# Side-chain replacements in a minibinder against a BACK domain protein

The target is the BPM/SPOP BACK domain-containing protein of Hydatigena taeniaeformis.

Target sequence: MERLKAMCEEELVEHLTVEAACDILSLADIHSAEQLKAHTLDFIMLHAQEVCETEGYERLVRHRPHLLNECFRTIACQQLPLRCPAPGACNSNASSNSNSSSSRKRPRHS

Starting binder sequence: SERLRLYRELARELERMIRRAARRGDEERLREAREVLSMVEMIIFLLENGIIYSPSEELYREIAEFLRRAQQ

Folding the sequences together gives this model.
């Protein structure tokens, strides 16, 4: 059974294209195929500009808008602002050996 | 299409298996048959909408083998 499930999911992933992505996402959600759903979301995010122009996207918006919410939340989480690795921005201190006590920046003799 | 007909036949056989398993109270068979039917229904949807044309013959053979073993 596990092998057959893996084969089916691989088949669907092999046919994952910009045109088919939203339909495959909908099928994965309907059938509780979580690994396929996650993979399809990653694909959609990678190709988002193209995917949003497809007929499959229009069907997704019309019939399964909660999946659109999931796509948006996934994108938002992945677009967390990268910090500048500014040497003082994070108190992780680590940068200036501020593992020193109290205020943090002095090297300690210990 | 020819592949669509083949997969629809698999679905009908799986539905018969589900009904038989439900009448017999065979919960493991029922769970397995429903999972395979779900896979087949996804493939049928893709075929009906022209999203795919030729699913792997190996996948078809594995599903058919599952059905043969289940009838034994």
């Amino acid at each position: 059974m596990e092998r057959l499930k893996a084969m089916c999911e691989e088949e669907l992933v092999e046919h994952l294209t910009v045109e088919a992505a939203c339909d495959i996402l909908s099928l994965a959600d309907i059938h509780s195929a979580e690994q396929l759903k996650a993979h399809t979301l990653d694909f959609i995010m990678l190709h988002a500009q193209e995917v949003c122009e497809t007929e499959g996207y229009e069907r997704l918006v019309r019939h399964r808008p909660h999946l659109l919410n999931e796509c948006f939340r996934t994108i938002a989480c992945q677009q967390l602002p990268l910090r500048c690795p500014a040497p003082g921005a994070c108190n992780s201190n680590a940068s200036s050996n501020s593992n020193s006590s109290s205020s943090r920046k002095r090297p300690r003799h210990s | 299409s020819e592949r669509l007909r083949l997969y629809r036949e698999l679905a009908r056989e799986l539905e018969r298996m589900i009904r038989r398993a439900a009448r017999r109270g065979d919960e493991e068979r029922l769970r397995e048959a429903r999972e395979v039917l779900s896979m087949v229904e996804m493939i049928i949807f893709l075929l009906e909408n022209g999203i795919i044309y030729s699913p792997s013959e190996e996948l078809y053979r594995e599903i058919a083998e599952f059905l043969r073993r289940a009838q034994q």

All structures and binding effects described here, however plausible, are computed rather than measured.

## Helices 2 and 3 of the binder

The first variant has arginine in place of Glu41 and methionine in place of Leu59, and predicted binding weakens relative to the starting design, which remains the baseline. On helix 2, Arg41 gives up a marginal contact with target His31. On helix 3, Leu59 rests against target Met7, Cys8 and Glu11, whereas methionine misses Met7. Branched leucine may fit this patch better, although the two replacements are not tested separately.

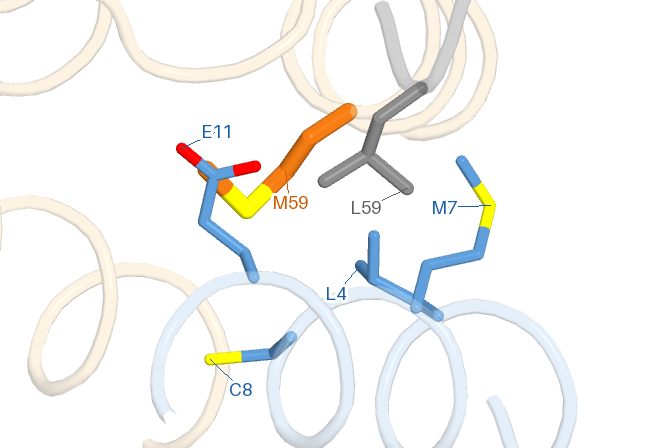
Methionine in place of binder Leu59 near target Met7, Cys8 and Glu11, with the old side chain gray, the new one orange and target residues blue. The close-ups each come from a single predicted structure, whose polar contacts are dashed; some don't hold up in repeat predictions, and the text doesn't count them.

With isoleucine in place of Met39 and histidine in place of Ser54, modelled binding deteriorates. Ile39 on helix 2 meets target Leu4, Lys5 and Cys8 just as methionine does. In the loop, Ser54 grazes target Glu11, and histidine adds only a glancing approach to target His15. These contacts do not explain the decline.

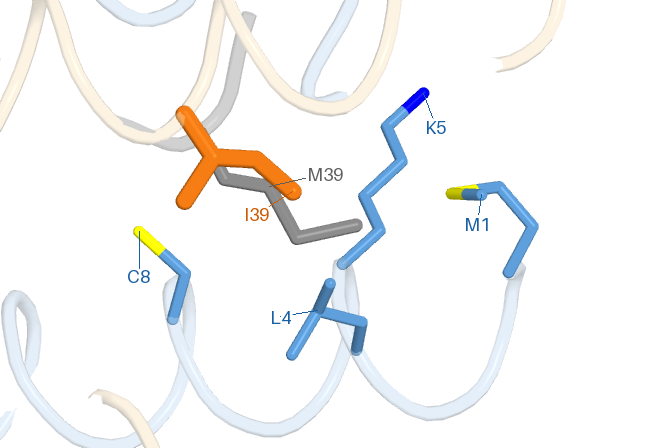
Isoleucine in place of binder Met39, beside target Leu4, Lys5 and Cys8.

After receiving isoleucine in place of Met42 and glutamine in place of Leu59, the binder is expected to bind more loosely. Met42 on helix 2 spans target Leu12, Leu27 and His31, and the shorter isoleucine falls short of His31. Gln59 keeps target Met7 and hydrogen-bonds to Glu11 but leaves Cys8, while binder Ser56 loses its backbone hydrogen bond to Glu11. The new polar contact apparently does not repay these losses.

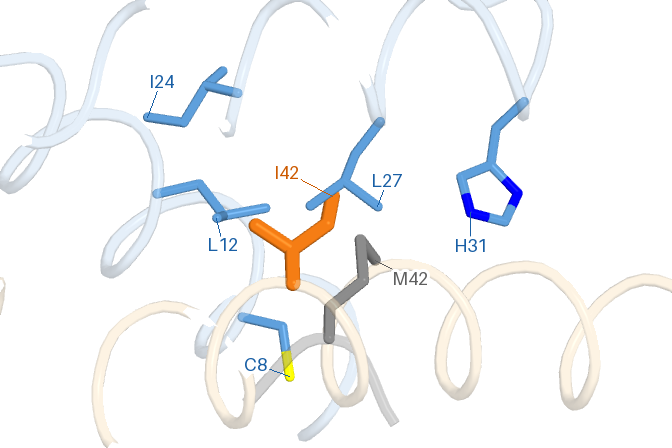
Isoleucine in place of binder Met42, among target Leu12, Leu27 and His31.

For glutamine in place of Ser38 and tyrosine in place of Glu58, the computed verdict is an impaired binder. Ser38 on helix 2 sits against target His31 and hydrogen-bonds to it, whereas glutamine hardly reaches the ring. Tyr58 on helix 3 preserves the contact with target Met7. A plausible cause is that the longer side chain at position 38 misplaces its polar group.

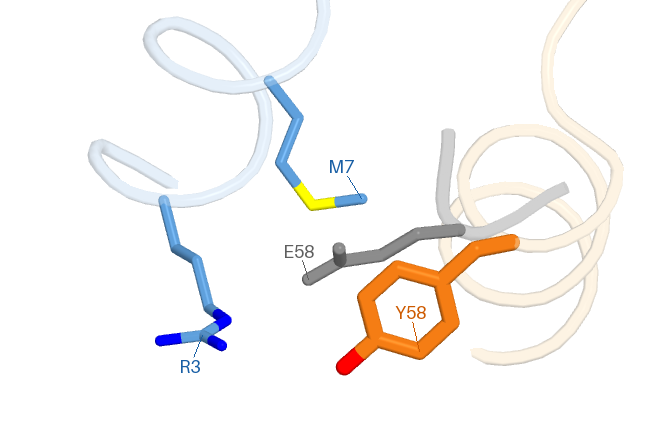
Tyrosine in place of binder Glu58, near target Arg3 and Met7.

With phenylalanine in place of both Met39 and Met42, predicted binding goes down. Phe39 retains target Lys5 and Cys8 but loses Leu4, and Phe42 exchanges target His31 for Ile24. Binder Leu46 also parts from target Leu12 and Leu27. Hydrophobicity alone seems insufficient, perhaps because rigid rings cannot follow this surface as flexible methionines do.

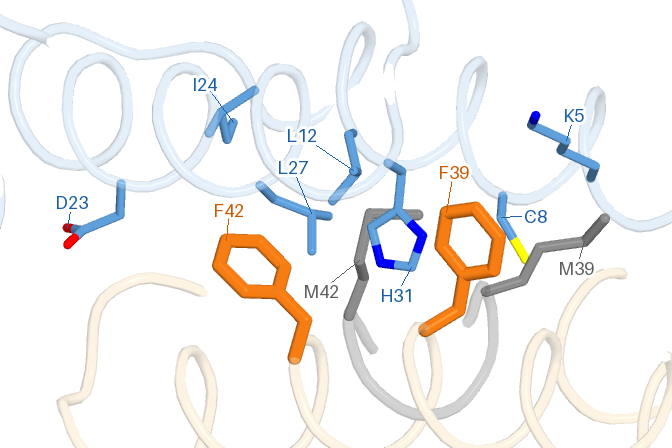
Phenylalanine in place of binder Met39 and Met42, with target Lys5, Cys8, Leu12, Ile24, Leu27 and His31.

The variant with glutamine in place of Met42 and methionine in place of Phe66 is modelled as a worse binder than the baseline. Gln42 contacts only target His31, abandoning Leu12 and Leu27. On helix 3, position 66 moves from target Met1 to Leu4. Glutamine is about as long as methionine, but its amide is probably a poor partner for the target's leucines.

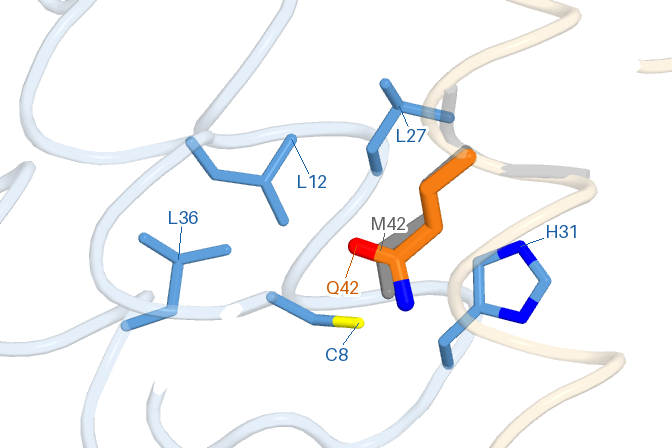
Glutamine in place of binder Met42, facing target Leu12, Leu27 and His31.

Aspartate in place of Glu32, together with tyrosine in place of Phe66, leaves predicted binding about unchanged. Asp32 on helix 2 still touches target Met1, and Tyr66 keeps Met1 while adding Leu4. Both replacements are conservative, preserving a negative charge and an aromatic ring respectively, which may explain the tolerance. Neither is carried forward.

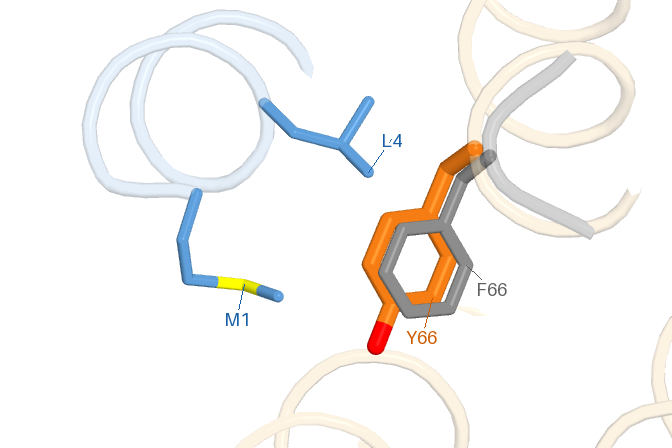
Tyrosine in place of binder Phe66, next to target Met1 and Leu4.

For the variant with histidine in place of Met42 and asparagine in place of Pro55, binding is expected to deteriorate. His42 hydrogen-bonds to target His31 and retains Leu27 but loses Leu12, and Asn55 in the loop drops a faint contact with target Glu11. The binder also shifts on the target, and its Ser38 no longer engages His31. The new hydrogen bond thus comes with the loss of an existing one and of nonpolar contact.

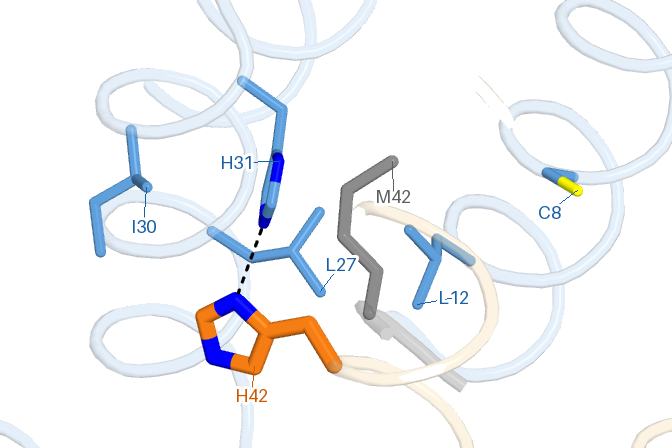
Histidine in place of binder Met42, near target Leu12, Leu27 and His31.

## Around target Leu12, Leu27 and Cys8

With alanine in place of Leu14 and methionine in place of Leu46, the binder is predicted to bind far more tightly. Position 14 on helix 1 has no stable target contact in either form. On helix 2, Met46 keeps leucine's contacts with target Leu12 and Leu27 and extends to Ile24.

Elsewhere, binder Met42 gains target Ala33, binder Ile43 gains target Cys8, and binder Ser56 adds hydrogen bonding to target Glu11, although binder Val36 and Ile51 lose target Leu4 and Asp23. The longer, flexible methionine may seat the helix better on this nonpolar patch, but an indirect effect of Ala14 cannot be excluded. Both replacements enter the new baseline.

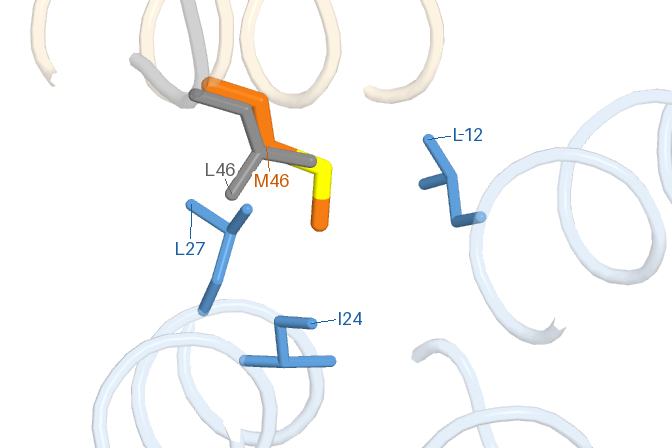
Methionine in place of binder Leu46, against target Leu12, Ile24 and Leu27.

For glutamine in place of both Glu41 and Leu59, the computed verdict is a severely impaired binder. Position 41 lies against target His31 before and after. Gln59, however, leaves target Met7, Cys8 and Glu11 and touches only Leu4. A new salt bridge from binder Glu62 to target Arg3 does not rescue the variant. As before, losing leucine's broad coverage is the likelier cause.

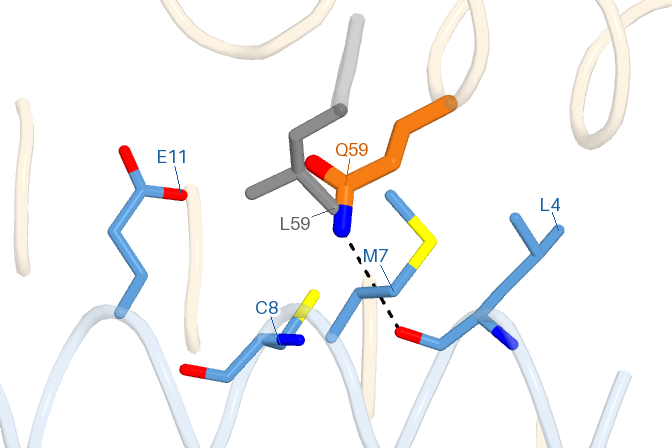
Glutamine in place of binder Leu59, with target Leu4, Met7, Cys8 and Glu11.

With glycine in place of Ile43 and leucine in place of Phe45, predicted binding falls steeply. In the baseline, these helix 2 residues contact target Cys8 and Leu27 respectively. The variant cannot be placed reliably on the target, so its contacts are unknown. Glycine removes a side chain and tends to destabilize helices, while leucine offers less surface than phenylalanine, and either could contribute.

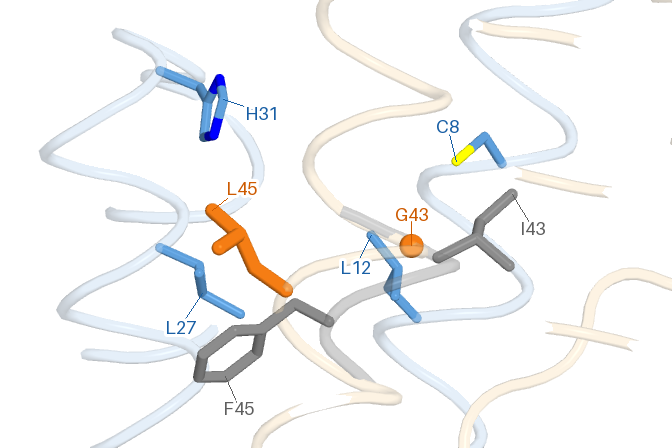
Glycine in place of binder Ile43 and leucine in place of Phe45, with target Cys8, Leu12, Leu27 and His31.

## The binder loop and neighboring helix positions

The variant with leucine in place of Ile51 and phenylalanine in place of Ile63 is modelled as a worse binder than the baseline. In the loop, Ile51 touches target Ala20 and Ile24, whereas leucine keeps only Ala20. On helix 3, Phe63 retains target Leu4 and adds Cys8, but binder Ser56 loses its added hydrogen bond to target Glu11. The losses along the loop may outweigh what the larger ring supplies.

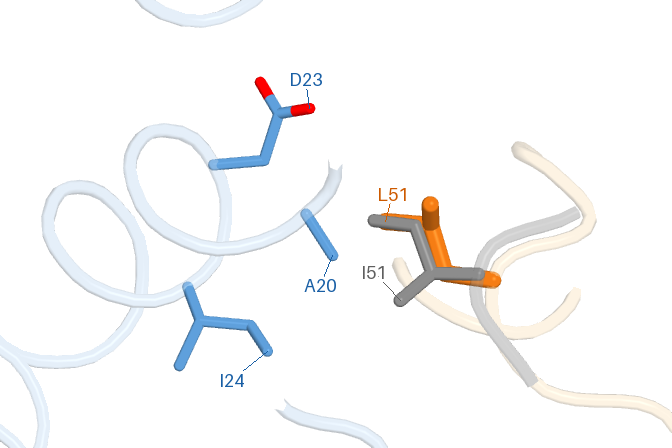
Leucine in place of binder Ile51, near target Ala20, Asp23 and Ile24.

Tyrosine in place of Ile51, with methionine in place of Ile52, improves predicted binding relative to the baseline. Tyr51 keeps target Ala20 and gives up Ile24, but now lies against Asp23 and hydrogen-bonds to it. Ile52 touches only target His15, whereas methionine also reaches Glu11 and Leu12. Binder Glu62 gains a salt bridge to target Arg3.

Tyrosine plausibly suits this mixed surface by offering a ring to the alanine and a hydrogen-bond donor to the carboxylate, while methionine supplies reach. Their shares cannot be separated, and both are carried into the baseline.

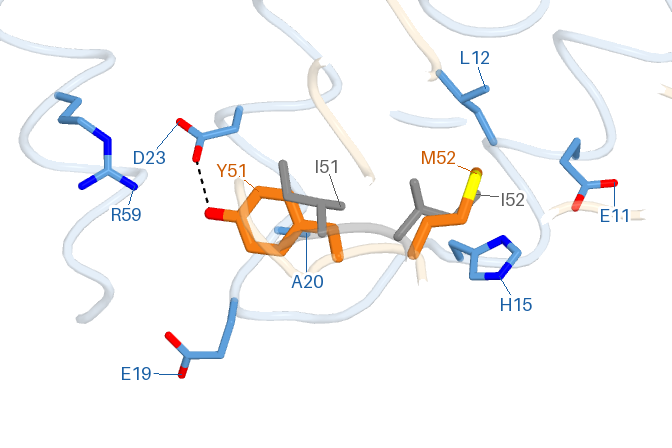
Tyrosine in place of binder Ile51 and methionine in place of Ile52, with target Glu11, Leu12, His15, Ala20 and Asp23.

For the variant with tyrosine in place of Phe45 and lysine in place of Tyr51, binding is expected to deteriorate sharply. Tyr45 meets target Asp23 and Leu27 as phenylalanine does. Lys51 keeps target Ala20 but loses Asp23 and brings its positive charge close to target Arg59. Repulsion and the lost hydrogen bond offer a likely explanation, though a cost from the Tyr45 hydroxyl remains possible.

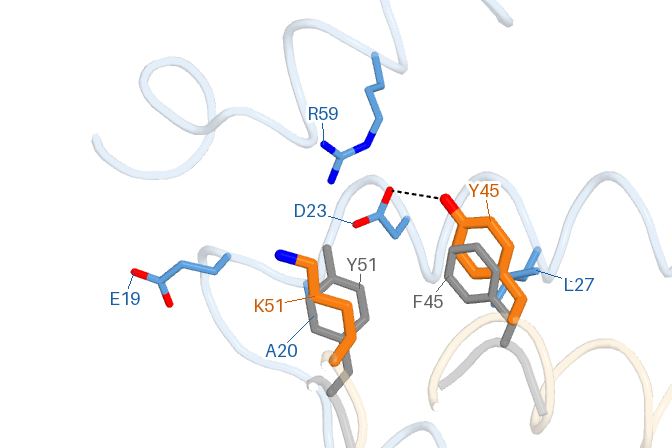
Lysine in place of binder Tyr51 and tyrosine in place of Phe45, with target Ala20, Asp23, Leu27 and Arg59.

## Along the target's N-terminal helix

After receiving arginine in place of Glu15 and aspartate in place of Glu35, the binder is predicted to bind much as before. Position 15 on helix 1 makes no lasting target contact with either charge. Asp35 on helix 2 keeps target Met1 and adds a salt bridge to Lys5. Surface ion pairs compete with water, which may be why no benefit appears. The baseline is retained.

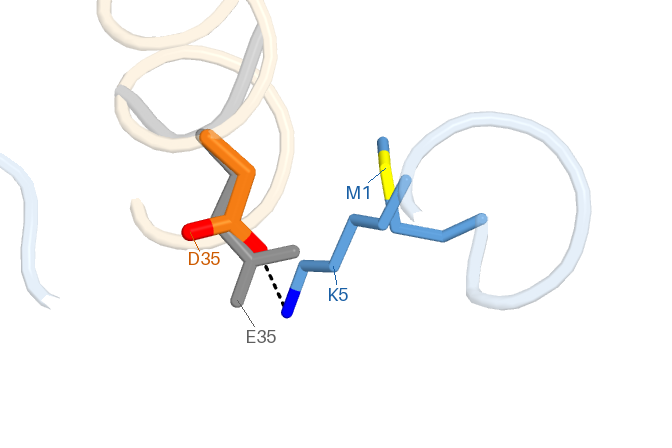
Aspartate in place of binder Glu35, beside target Met1 and Lys5.

For phenylalanine in place of Glu41 and leucine in place of Phe66, the computed verdict is a roughly equivalent binder. Phe41 maintains contact with target His31. Phe66 touches target Met1 and Leu4 in this baseline, and leucine keeps only Met1. Binder Glu62 trades its salt bridge with target Arg3 for contact with Leu4. These positions appear permissive, and neither replacement is kept.

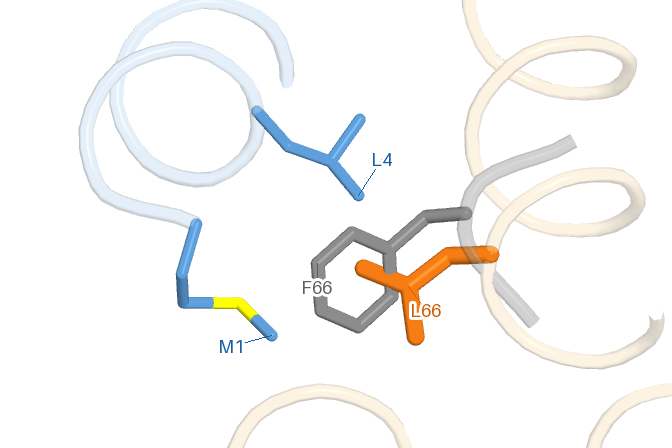
Leucine in place of binder Phe66, near target Met1 and Leu4.

With proline in place of Glu58 and valine in place of Leu59, modelled binding goes down. Pro58 only brushes target Met7, against which glutamate rests, and the shorter Val59 keeps target Glu11 but loses Met7 and Cys8. Reduced coverage at position 59 again fits the decline, although proline may also alter the start of helix 3. The baseline stands.

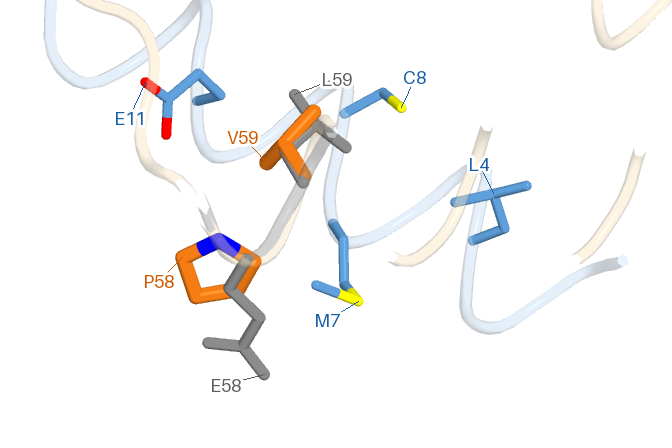
Proline in place of binder Glu58 and valine in place of Leu59, with target Met7, Cys8 and Glu11.

## The complete interface

The best design carries Ala14, Met46, Tyr51 and Met52. It is predicted to bind far better than the starting design, and its interface is modelled with confidence.

Final binder sequence: SERLRLYRELAREAERMIRRAARRGDEERLREAREVLSMVEMIIFMLENGYMYSPSEELYREIAEFLRRAQQ

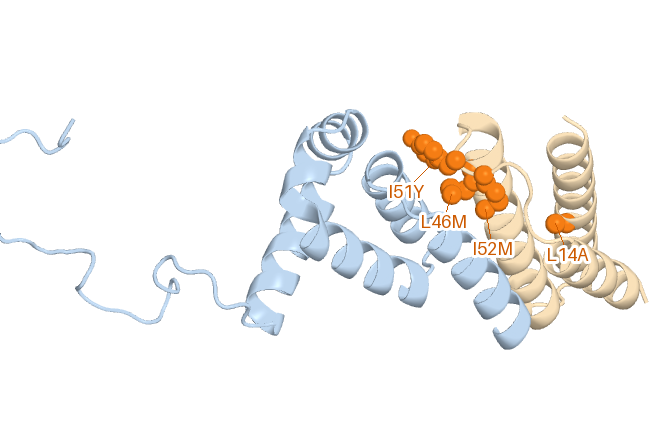
The final complex, with the target pale blue, the binder pale orange and side chains that differ from the start as orange spheres.

Because replacements come in pairs, preferences at single positions are inferences. The predictions favor flexible, nonpolar side chains along binder helix 2: Met39 against target Leu4, Lys5 and Cys8, Met42 spanning target Leu12, Leu27 and His31, and Met46 reaching target Ile24. Beside them, they favor keeping hydrophobic Ile43 and Phe45, and the small Ser38 that hydrogen-bonds to target His31. On helix 3, Leu59 covers target Met7, Cys8 and Glu11 as no tested alternative does. In the loop, the favored arrangement has Tyr51 hydrogen-bonding to target Asp23, Met52 extending to target Leu12, and Ser56 hydrogen-bonding to target Glu11.

Binder positions 15, 32, 35, 41 and 66 appear to tolerate some change, without predicted gain. The predictions disfavor shorter, polar or aromatic residues at position 42, methionine, glutamine or valine at position 59, glycine at position 43 combined with leucine at 45, and a positive charge at position 51 near target Arg59. They also argue against adding a hydrogen bond at position 42 or 59 at the expense of nonpolar contact.